Substitutions in a minibinder designed against a Caudoviricetes coil-containing protein

The starting design is a 77-residue minibinder that lays its helix across a largely helical site on a coil-containing protein from unclassified Caudoviricetes. All structures and changes in binding described here come from a computational model that scores predicted interfaces, and none is measured.

Target sequence: MKCDIGHFEIKAEGRCYNLIPSFENIMKLGDGEELIDIYNTLHGIAEAPEHPEILKDFYVYLVGLSAEVIRACSDIDPSLLLVDVVDRNGKFKLKLGSGKKLTPERQIILAAGLVRHGVAGVNPDIKSKAKGKAATSVDLWEFINTARVHLEITRNEALSLTMTEFAKMMHIKFPPEKTAVDVISDDEYDEAMSRLAAINKIRDVH

Starting design: MKTLIKELEFEDDDGNILRVYVYRDTEDGNDTITVIIKYRGEEYEFTFNVTGWTDEAIELLITLVVLRQLILFEIFQ

Predicted starting complex, target first:
């Protein structure tokens, strides 16, 4: 798999679906607390409950959530690909898309990958020793505006970045070991990376 | 006595294999599921009391345990 910045491609029925967990697309999923809740649900998975009915409801919830994530990130309507949740006589059931490209499990894994790149970011410089508690909210506009100011790109270019892409660009322009020149404060790089580490700390629970 | 009921393999991007072994032990009125995951020289074990569960619920539990590990280790098939 080649997911350096989090872009995924699915080809089905003569269509190409580009899944891009950009800041713009990820913001469609909710506010900063909702984004962390989605990330926690897919990545910080609590132990399986000991009640069979709760397991089923949780699995159905994961499928529905994964469909919402993929819809937010897709450049074209992905409904033909998706497994959706439908209400049949008071019971929630899974409905495969007419193209039958995704299984429920693959859909959940794909959505987890999208929010991994869109909310947390994949960056080799994220330190596991970040002090403090795991994040409960994320302000994507702080990252977008940091990109506009310090990466010197337009608003539209910044909105099109994934969090992984943002972190990689910041590392290249402001490497931690090469701040001997007083062009930009180390504090700005360290603050951005500290926020990313707090988001990634959620995975340490396991 | 433990019975092996499922064995799965998944490959990561570097060619490493995550192996899953699922055992079911029905003894003295108890029914337990043990999931063993072997990956990169490490072994992880998860044990669940599933006494009274349907086979459908047991399969869902196994699915969720495996899914959690694939996501944790970033294995996207």
């Amino acid at each position: 798999m080649k997911c350096d910045i989090g872009h995924f491609e699915i080809k089905a029925e003569g269509r190409c679906y580009n899944l891009i967990p950009s800041f713009e697309n990820i913001m469609k999923l909710g506010d900063g607390e909702e984004l962390i809740d989605i990330y926690n649900t897919l990545h910080g998975i609590a132990e399986a409950p000991e009640h069979p009915e709760i397991l089923k409801d949780f699995y159905v919830y994961l499928v529905g959530l994964s469909a919402e994530v993929i819809r937010a990130c897709s450049d074209i309507d992905p409904s033909l690909l998706l497994v959706d949740v439908v209400d049949r006589n008071g019971k929630f059931k899974l409905k495969l898309g007419s193209g039958k490209k995704l299984t429920p499990e693959r859909q959940i894994i794909l959505a987890a990958g999208l929010v991994r790149h869109g909310v947390a970011g994949v960056n080799p410089d994220i330190k596991s020793k970040a002090k403090g508690k795991a994040a409960t909210s994320v302000d994507l506009w702080e990252f977008i505006n940091t990109a506009r100011v310090h990466l010197e790109i337009t608003r539209n270019e910044a909105l099109s970045l994934t969090m992984t892409e943002f972190a990689k660009m910041m590392h290249i322009k402001f490497p931690p070991e090469k701040t001997a020149v007083d062009v930009i404060s180390d504090d700005e790089y360290d603050e951005a990376m500290s926020r990313l580490a707090a988001i990634n700390k959620i995975r340490d629970v396991h | 006595m433990k019975t092996l009921i499922k064995e799965l393999e998944f490959e990561d991007d570097d060619g490493n294999i995550l192996r899953v072994y699922v055992y079911r032990d029905t003894e003295d009125g108890n029914d337990t599921i043990t999931v063993i995951i072997k990956y990169r020289g490490e072994e992880y074990e998860f044990t669940f009391n599933v006494t009274g569960w349907t086979d459908e619920a047991i399969e869902l539990l196994i699915t969720l345990v495996v899914l959690r590990q694939l996501i944790l280790f970033e294995i996207f098939q």

At one end of the interface, binder Trp53, Ala57, Leu60, Leu61 and Leu64 cover a target patch that includes Pro52, Leu55 and Tyr59. Further along, binder Thr63, Leu67, Leu70 and Ile71 follow the target helix bearing Glu105, Ile108, Ile109 and Ala112. In the binder's terminal loop, Glu74 forms a salt bridge with target Arg116, and Phe76 rests against target Ile109 and Gly113. Each trial alters the current lead, initially this design, and is compared with it. Substitutions persist only when a variant takes the lead.

The first trial, Thr63Tyr/Glu74Val, gives a far poorer predicted binder. The model cannot place it reliably, so its contacts are unknown. Tyrosine may be too bulky where the small binder Thr63 meets target Glu105, and valine cannot keep the salt bridge to target Arg116. Either could be responsible.

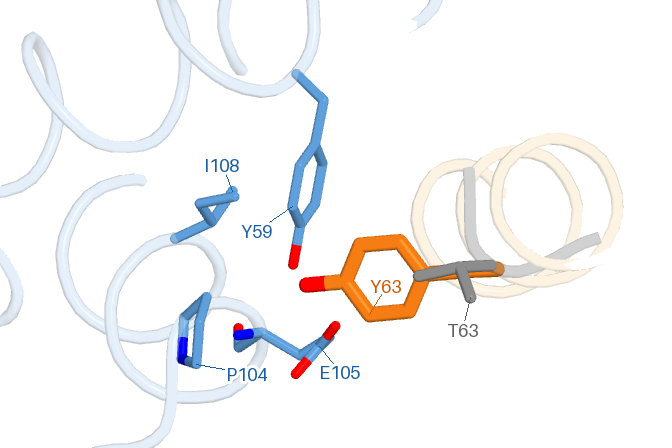
Thr63Tyr laid onto the starting design's pose near target Tyr59, Glu105 and Ile108, with the old side chain gray, the new one orange and target residues blue. Only one of the repeated predictions is pictured each time, with dashes for its possible hydrogen bonds; the text goes by what most predictions agree on, which may be fewer bonds.

Arg68Ile/Ile71Glu is much less likely to bind, by the model, and yields no dependable pose. In the lead, binder Arg68 lies against target Ile45, and binder Ile71 nestles among target His43, Ile109 and Ala112. Burying a carboxylate in that mostly nonpolar spot is plausibly costly, although the change at position 68 may contribute.

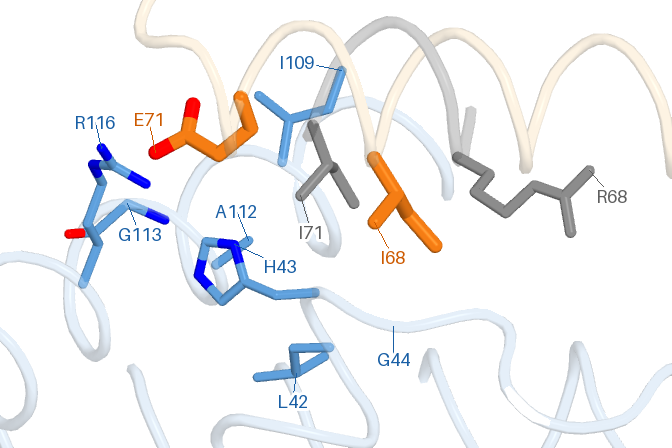
Arg68Ile and Ile71Glu near target His43, Gly44, Ile109 and Ala112.

Leu67Tyr/Arg68Gln is far inferior by the score. Binder Leu67 lies between target Ile108 and Ile109, whereas the tyrosine gives up Ile108 and meets target Glu105. The glutamine trades target Ile45 for a hydrogen bond to the backbone of target Gly44, and binder Ala57 leaves target Pro52. A rigid ring at position 67 may keep the helix from seating properly.

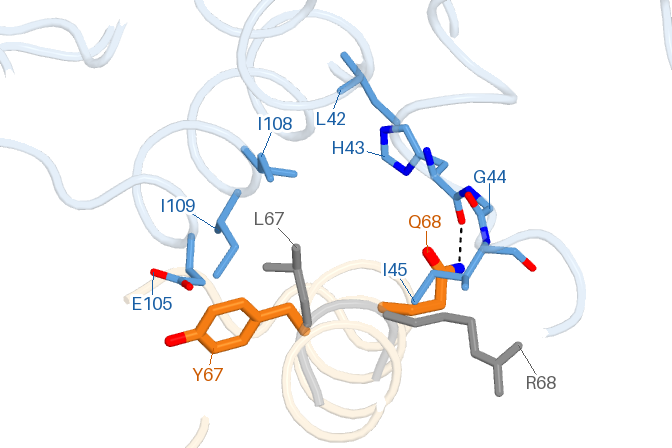
Leu67Tyr and Arg68Gln with target Gly44, Ile45, Glu105, Ile108 and Ile109.

With Ile71Gly/Gln77Thr, predicted binding again falls steeply. Glycine only grazes target Ile109 and Arg116, vacating the space isoleucine fills beside target His43 and Ala112. The backbone of binder Thr77 gains a hydrogen bond to target Arg106, but binder residues 57, 63 and 64 lose contacts. An empty pocket and a more flexible helix are likely explanations.

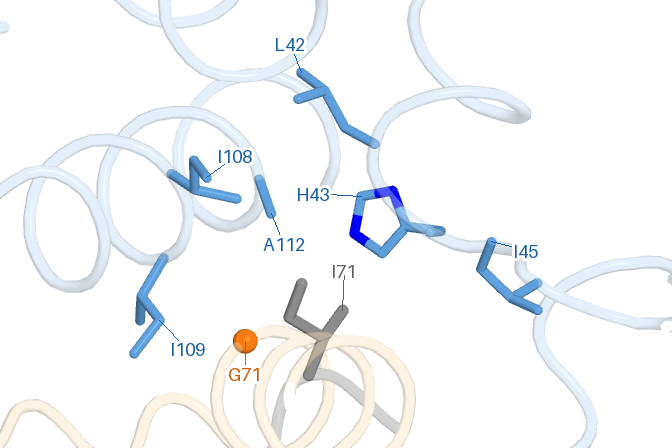
Ile71Gly facing target His43, Ile109 and Ala112.

Phe48Val/Leu70Ile leaves the score essentially unchanged, and the starting design remains the lead. On a binder strand, Phe48 only brushes target Ala48, while the valine touches target Glu50. At position 70, isoleucine meets target Ile109 just as leucine does, suggesting that either aliphatic shape serves.

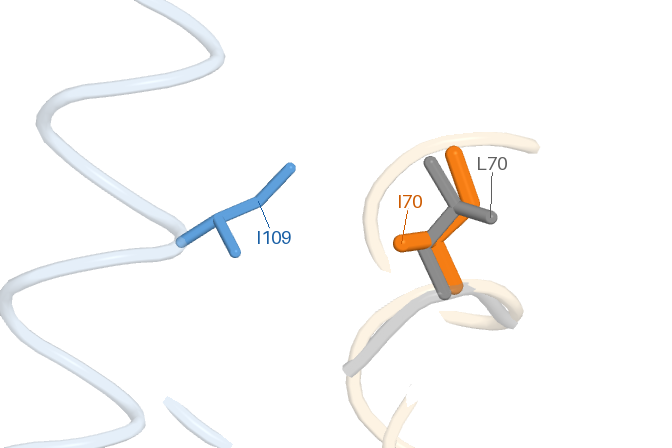
Leu70Ile beside target Ile109.

The next trial, Asp13Val/Glu74Leu, produces a much poorer predicted binder. Position 13, in a binder loop, has no consistent contact with the target as either residue. Leucine at 74 abandons the salt bridge to target Arg116, and nearby binder Phe76 comes away from target Ile109 and Gly113. The glutamate may hold the terminal loop in place, though an indirect effect of Val13 cannot be excluded.

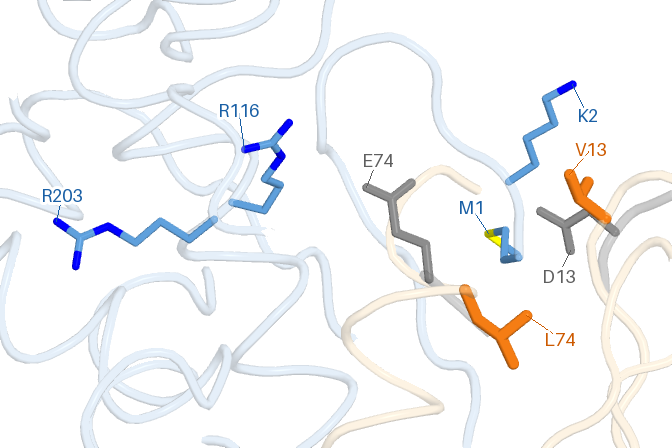
The Asp13Val/Glu74Leu variant, with target Met1, Lys2, Arg116 and Arg203.

By the model, Leu70Ile/Phe76Asn is about as likely to bind as the current lead and is not adopted. Binder Ile70 again meets target Ile109. The small, polar asparagine loses the ring's contacts with target Ile109 and Gly113 and only skims target Lys2, so an aromatic residue at 76 appears dispensable here.

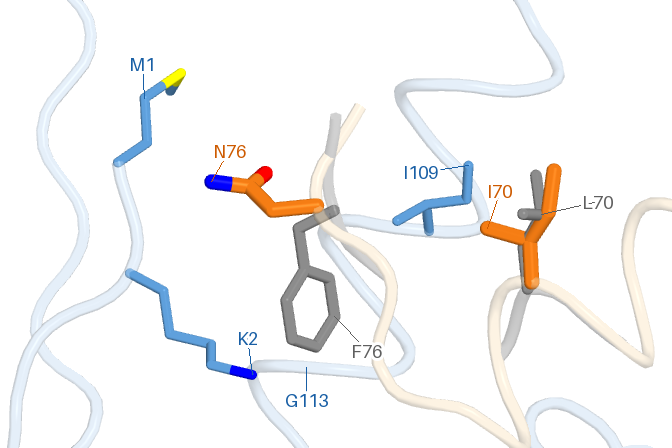
Leu70Ile and Phe76Asn with target Lys2, Ile109 and Gly113.

Ala57Gly/Arg68Gln also scores level with the lead and is set aside. Glycine keeps only faint contact with target Pro52, while glutamine again leaves target Ile45 to hydrogen-bond with the backbone of target Gly44. Because Gln68 is tolerated here, Tyr67 is the likelier cause of the loss with Leu67Tyr/Arg68Gln.

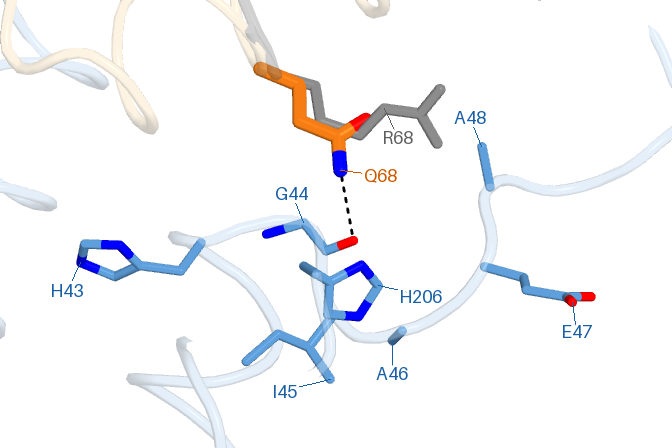
Arg68Gln beside the target segment containing His43, Gly44 and Ile45.

Leu61Phe/Leu72Lys is a better predicted binder and becomes the current lead. Binder Leu61 reaches only target Leu55, but the broader phenylalanine also covers target Ala48 and Glu50. Binder Leu64 shifts from target Leu55 to Ala48 and Phe58, and binder Arg68 gains a hydrogen bond to the backbone of target Ile45. Position 72 bonds to target Arg203 through its backbone with either side chain. The ring's wider coverage is thus the more apparent explanation, although neither substitution is tested alone.

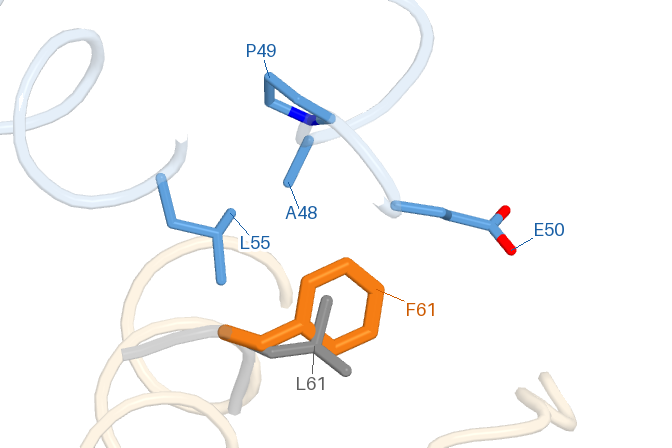
Leu61Phe with target Ala48, Pro49, Glu50 and Leu55.

Leu67Met/Phe76Tyr makes no appreciable difference to predicted binding and is not retained. Flexible methionine keeps leucine's contacts with target Glu105 and Ile109 and adds Ile108. In this lead, binder Phe76 is extensively engaged; tyrosine keeps target Phe8, Ile109 and Gly113 and adds Lys2, but loses His43, Ala112, Arg116 and a backbone hydrogen bond to Arg106. The gains and losses may offset each other.

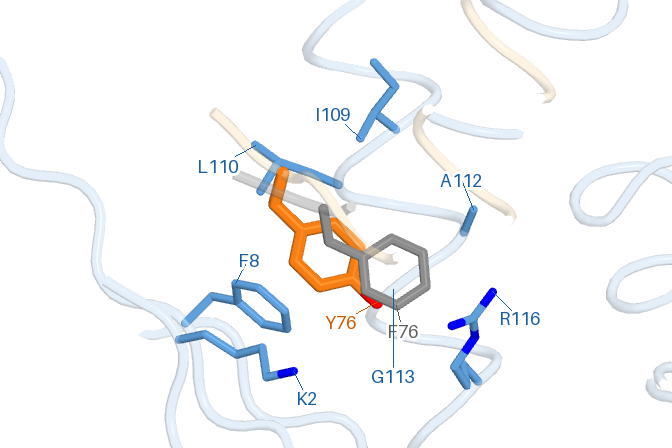
Phe76Tyr among target Lys2, Phe8, Ile109, Gly113 and Arg116.

For Leu60Trp/Leu67Lys, the score is greatly inferior and the model settles on no convincing arrangement. Binder Leu60 fits against target Leu55, Lys56 and Tyr59, where tryptophan may be too large. Lysine at 67 would bring a charge next to target Ile109, albeit with target Glu105 nearby. The two effects cannot be separated.

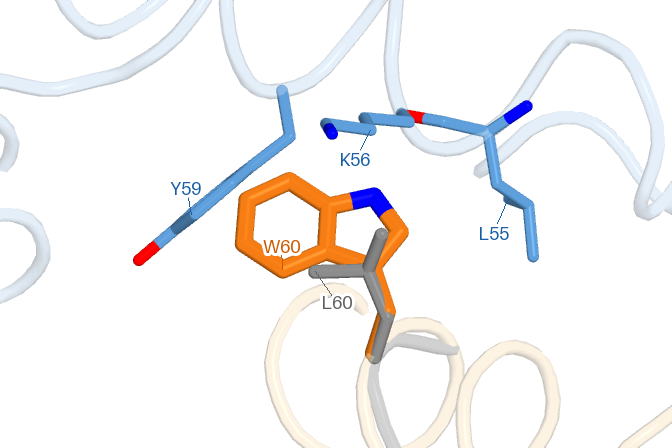
Leu60Trp laid onto the current lead's pose, near target Leu55, Lys56 and Tyr59.

Leu60Glu/Gln77Tyr is less likely to bind, by the model. Glutamate stays in touch with target Lys56 but loses Leu55 and Tyr59, and binder residues 53, 61 and 64 also shed contacts. Binder Tyr77 keeps the backbone hydrogen bond to target Arg106 and adds packing against Arg106 and Ile109. The loss of nonpolar contact at position 60 probably outweighs that addition.

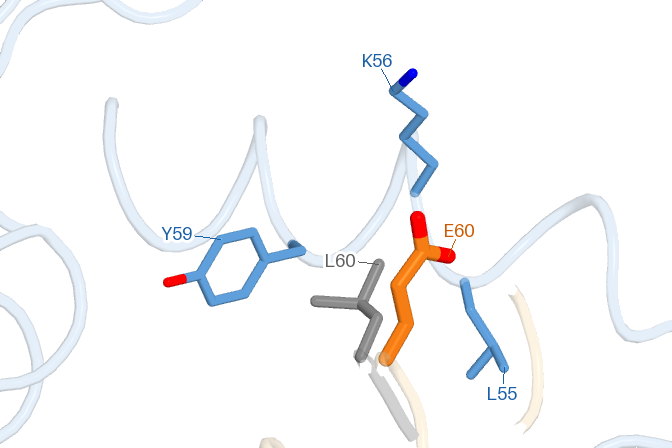
Leu60Glu facing target Leu55, Lys56 and Tyr59.

Ala57Pro/Phe76Tyr is superior by the score, and both substitutions join Phe61 and Lys72 in the current lead. Proline preserves alanine's contact with target Pro52, while binder Trp53 moves from target Glu50 to Ala48 and Pro49. The tyrosine retains target Phe8, Ile109 and Gly113 and the backbone bond to Arg106, and now hydrogen-bonds to Arg116. Proline may stiffen the start of the binder helix. Since Tyr76 brought no net gain alongside Met67, the benefit could come from the proline or from the pairing.

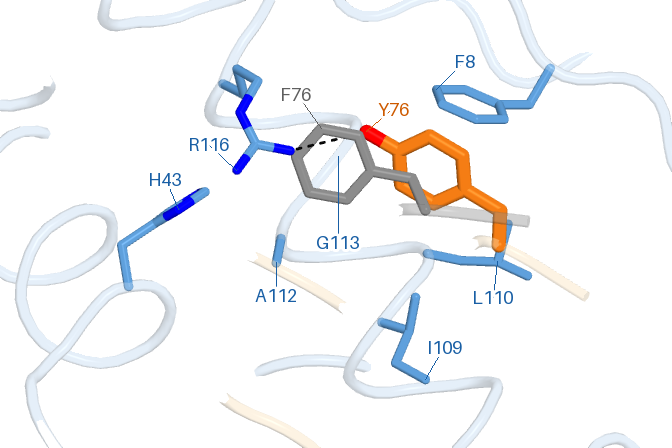
Phe76Tyr with target Phe8, Ile109, Gly113 and Arg116.

Phe48Tyr/Leu64Tyr is a poorer predicted binder. Binder Leu64 touches only target Phe58, whereas tyrosine also reaches target Ile45, Ala48 and Leu55 and hydrogen-bonds to the backbone of Ala46. However, binder Tyr48 loses target Ala48, binder Trp53 leaves target Ala48 and Pro49, and binder Phe61 leaves target Glu47. The new contacts seem to come at the expense of neighboring ones.

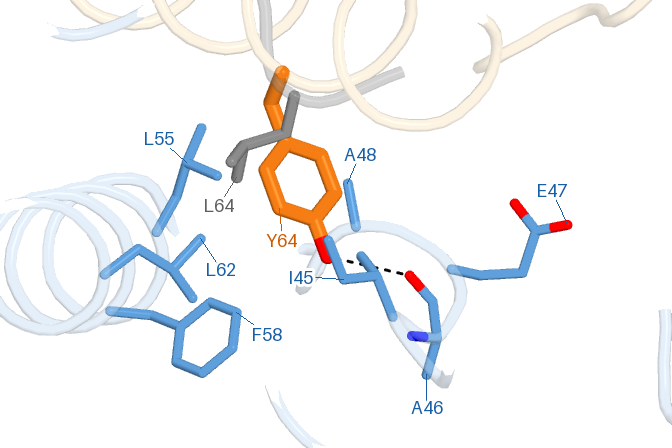
Leu64Tyr among target Ile45, Ala46, Ala48, Leu55 and Phe58.

The model rates Leu64Tyr/Leu67Met about equal to the lead, which stays in place. Binder Tyr64 meets target Pro49, Leu55 and Phe58, and binder Met67 again adds target Ile108. Binder Phe48 and Trp53 lose their hold around target Ala48, but binder Glu74 regains a salt bridge with target Arg116. These changes may roughly cancel.

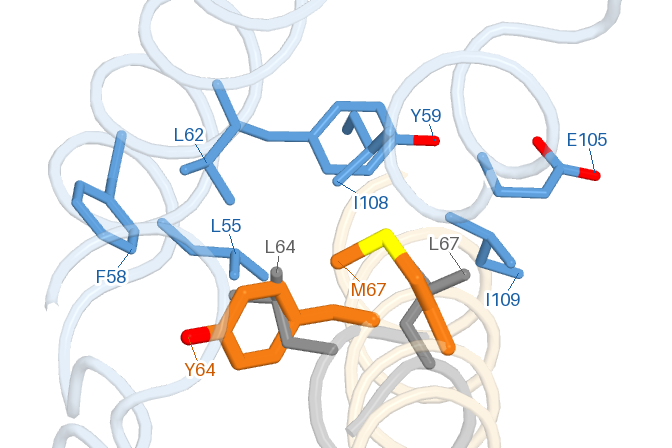
Leu64Tyr and Leu67Met with target Leu55, Phe58, Glu105, Ile108 and Ile109.

Leu64Tyr/Gln77Asn proves inferior by the score. The tyrosine spans target Ala48, Leu55, Phe58 and Leu62, while asparagine, like glutamine, hardly reaches target Arg106. As in both earlier Tyr64 variants, binder Trp53 parts from target Ala48 and Pro49. This suggests that the large ring displaces its neighbors, at a cost that other changes can sometimes offset.

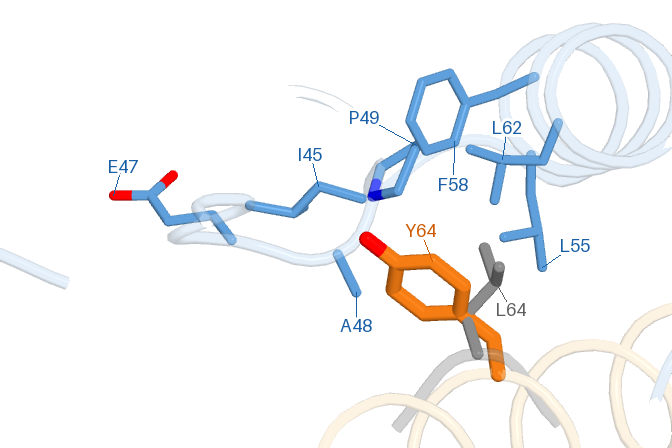
Leu64Tyr near target Ala48, Pro49, Leu55, Phe58 and Leu62.

Leu60Arg/Leu70Ile is far less likely to bind, by the model. Arginine gives up target Leu55 and Lys56 and scarcely reaches Tyr59, and binder Ile71 and Tyr76 lose their hydrogen bonds to target Arg116. Binder Ile70 keeps its contact with target Ile109 and was tolerated earlier. Arg60 is therefore the probable cause, placing a long, positively charged side chain on a nonpolar patch beside target Lys56.

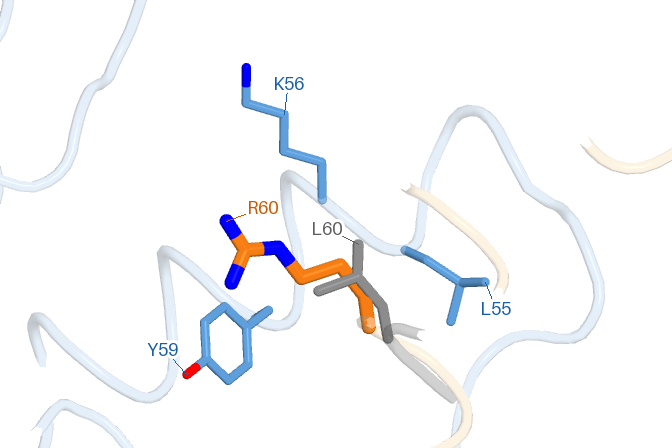
Leu60Arg facing target Leu55, Lys56 and Tyr59.

The best design overall carries Ala57Pro/Leu61Phe/Leu72Lys/Phe76Tyr. It is a better predicted binder than the starting design, and its interface is modelled with confidence.

Final design: MKTLIKELEFEDDDGNILRVYVYRDTEDGNDTITVIIKYRGEEYEFTFNVTGWTDEPIELFITLVVLRQLIKFEIYQ

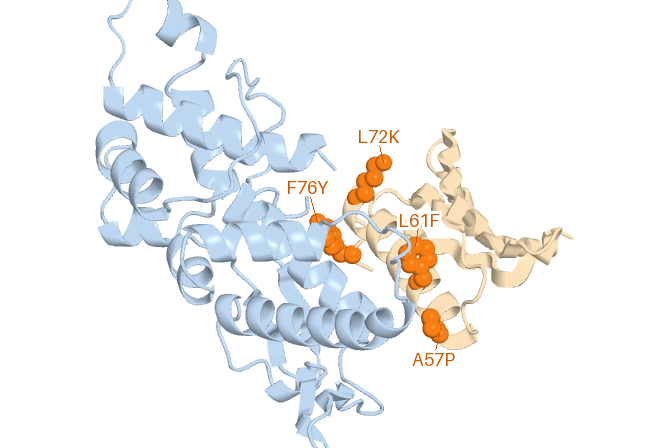
The whole final complex, with the target pale blue, the binder pale orange and the side chains that differ from the start as orange spheres.

For this target, the predictions favor a binder helix with medium-sized nonpolar side chains at three positions: leucine at 60 against target Leu55, Lys56 and Tyr59; leucine or methionine at 67 against target Ile109; and isoleucine at 71 among target His43, Ile109 and Ala112. They also favor phenylalanine at 61, spread over target Ala46 to Pro49 and Leu55 beside binder Trp53, and glutamate at 74 near target Arg116. Pro57 with Tyr76 and Lys72 with Phe61 are supported as pairs. Position 70 accepts leucine or isoleucine, and positions 48, 68 and 76 tolerate some variation.

The predictions argue against charge at binder positions 60, 67 and 71, glycine at 71, and aliphatic replacements for Glu74. Large rings at 60, 63 and 67 occur only in much poorer predicted binders, and tyrosine at 64 adds contacts without improving the score. Because every substitution has a partner, these preferences are inferences, firmest where several variants agree.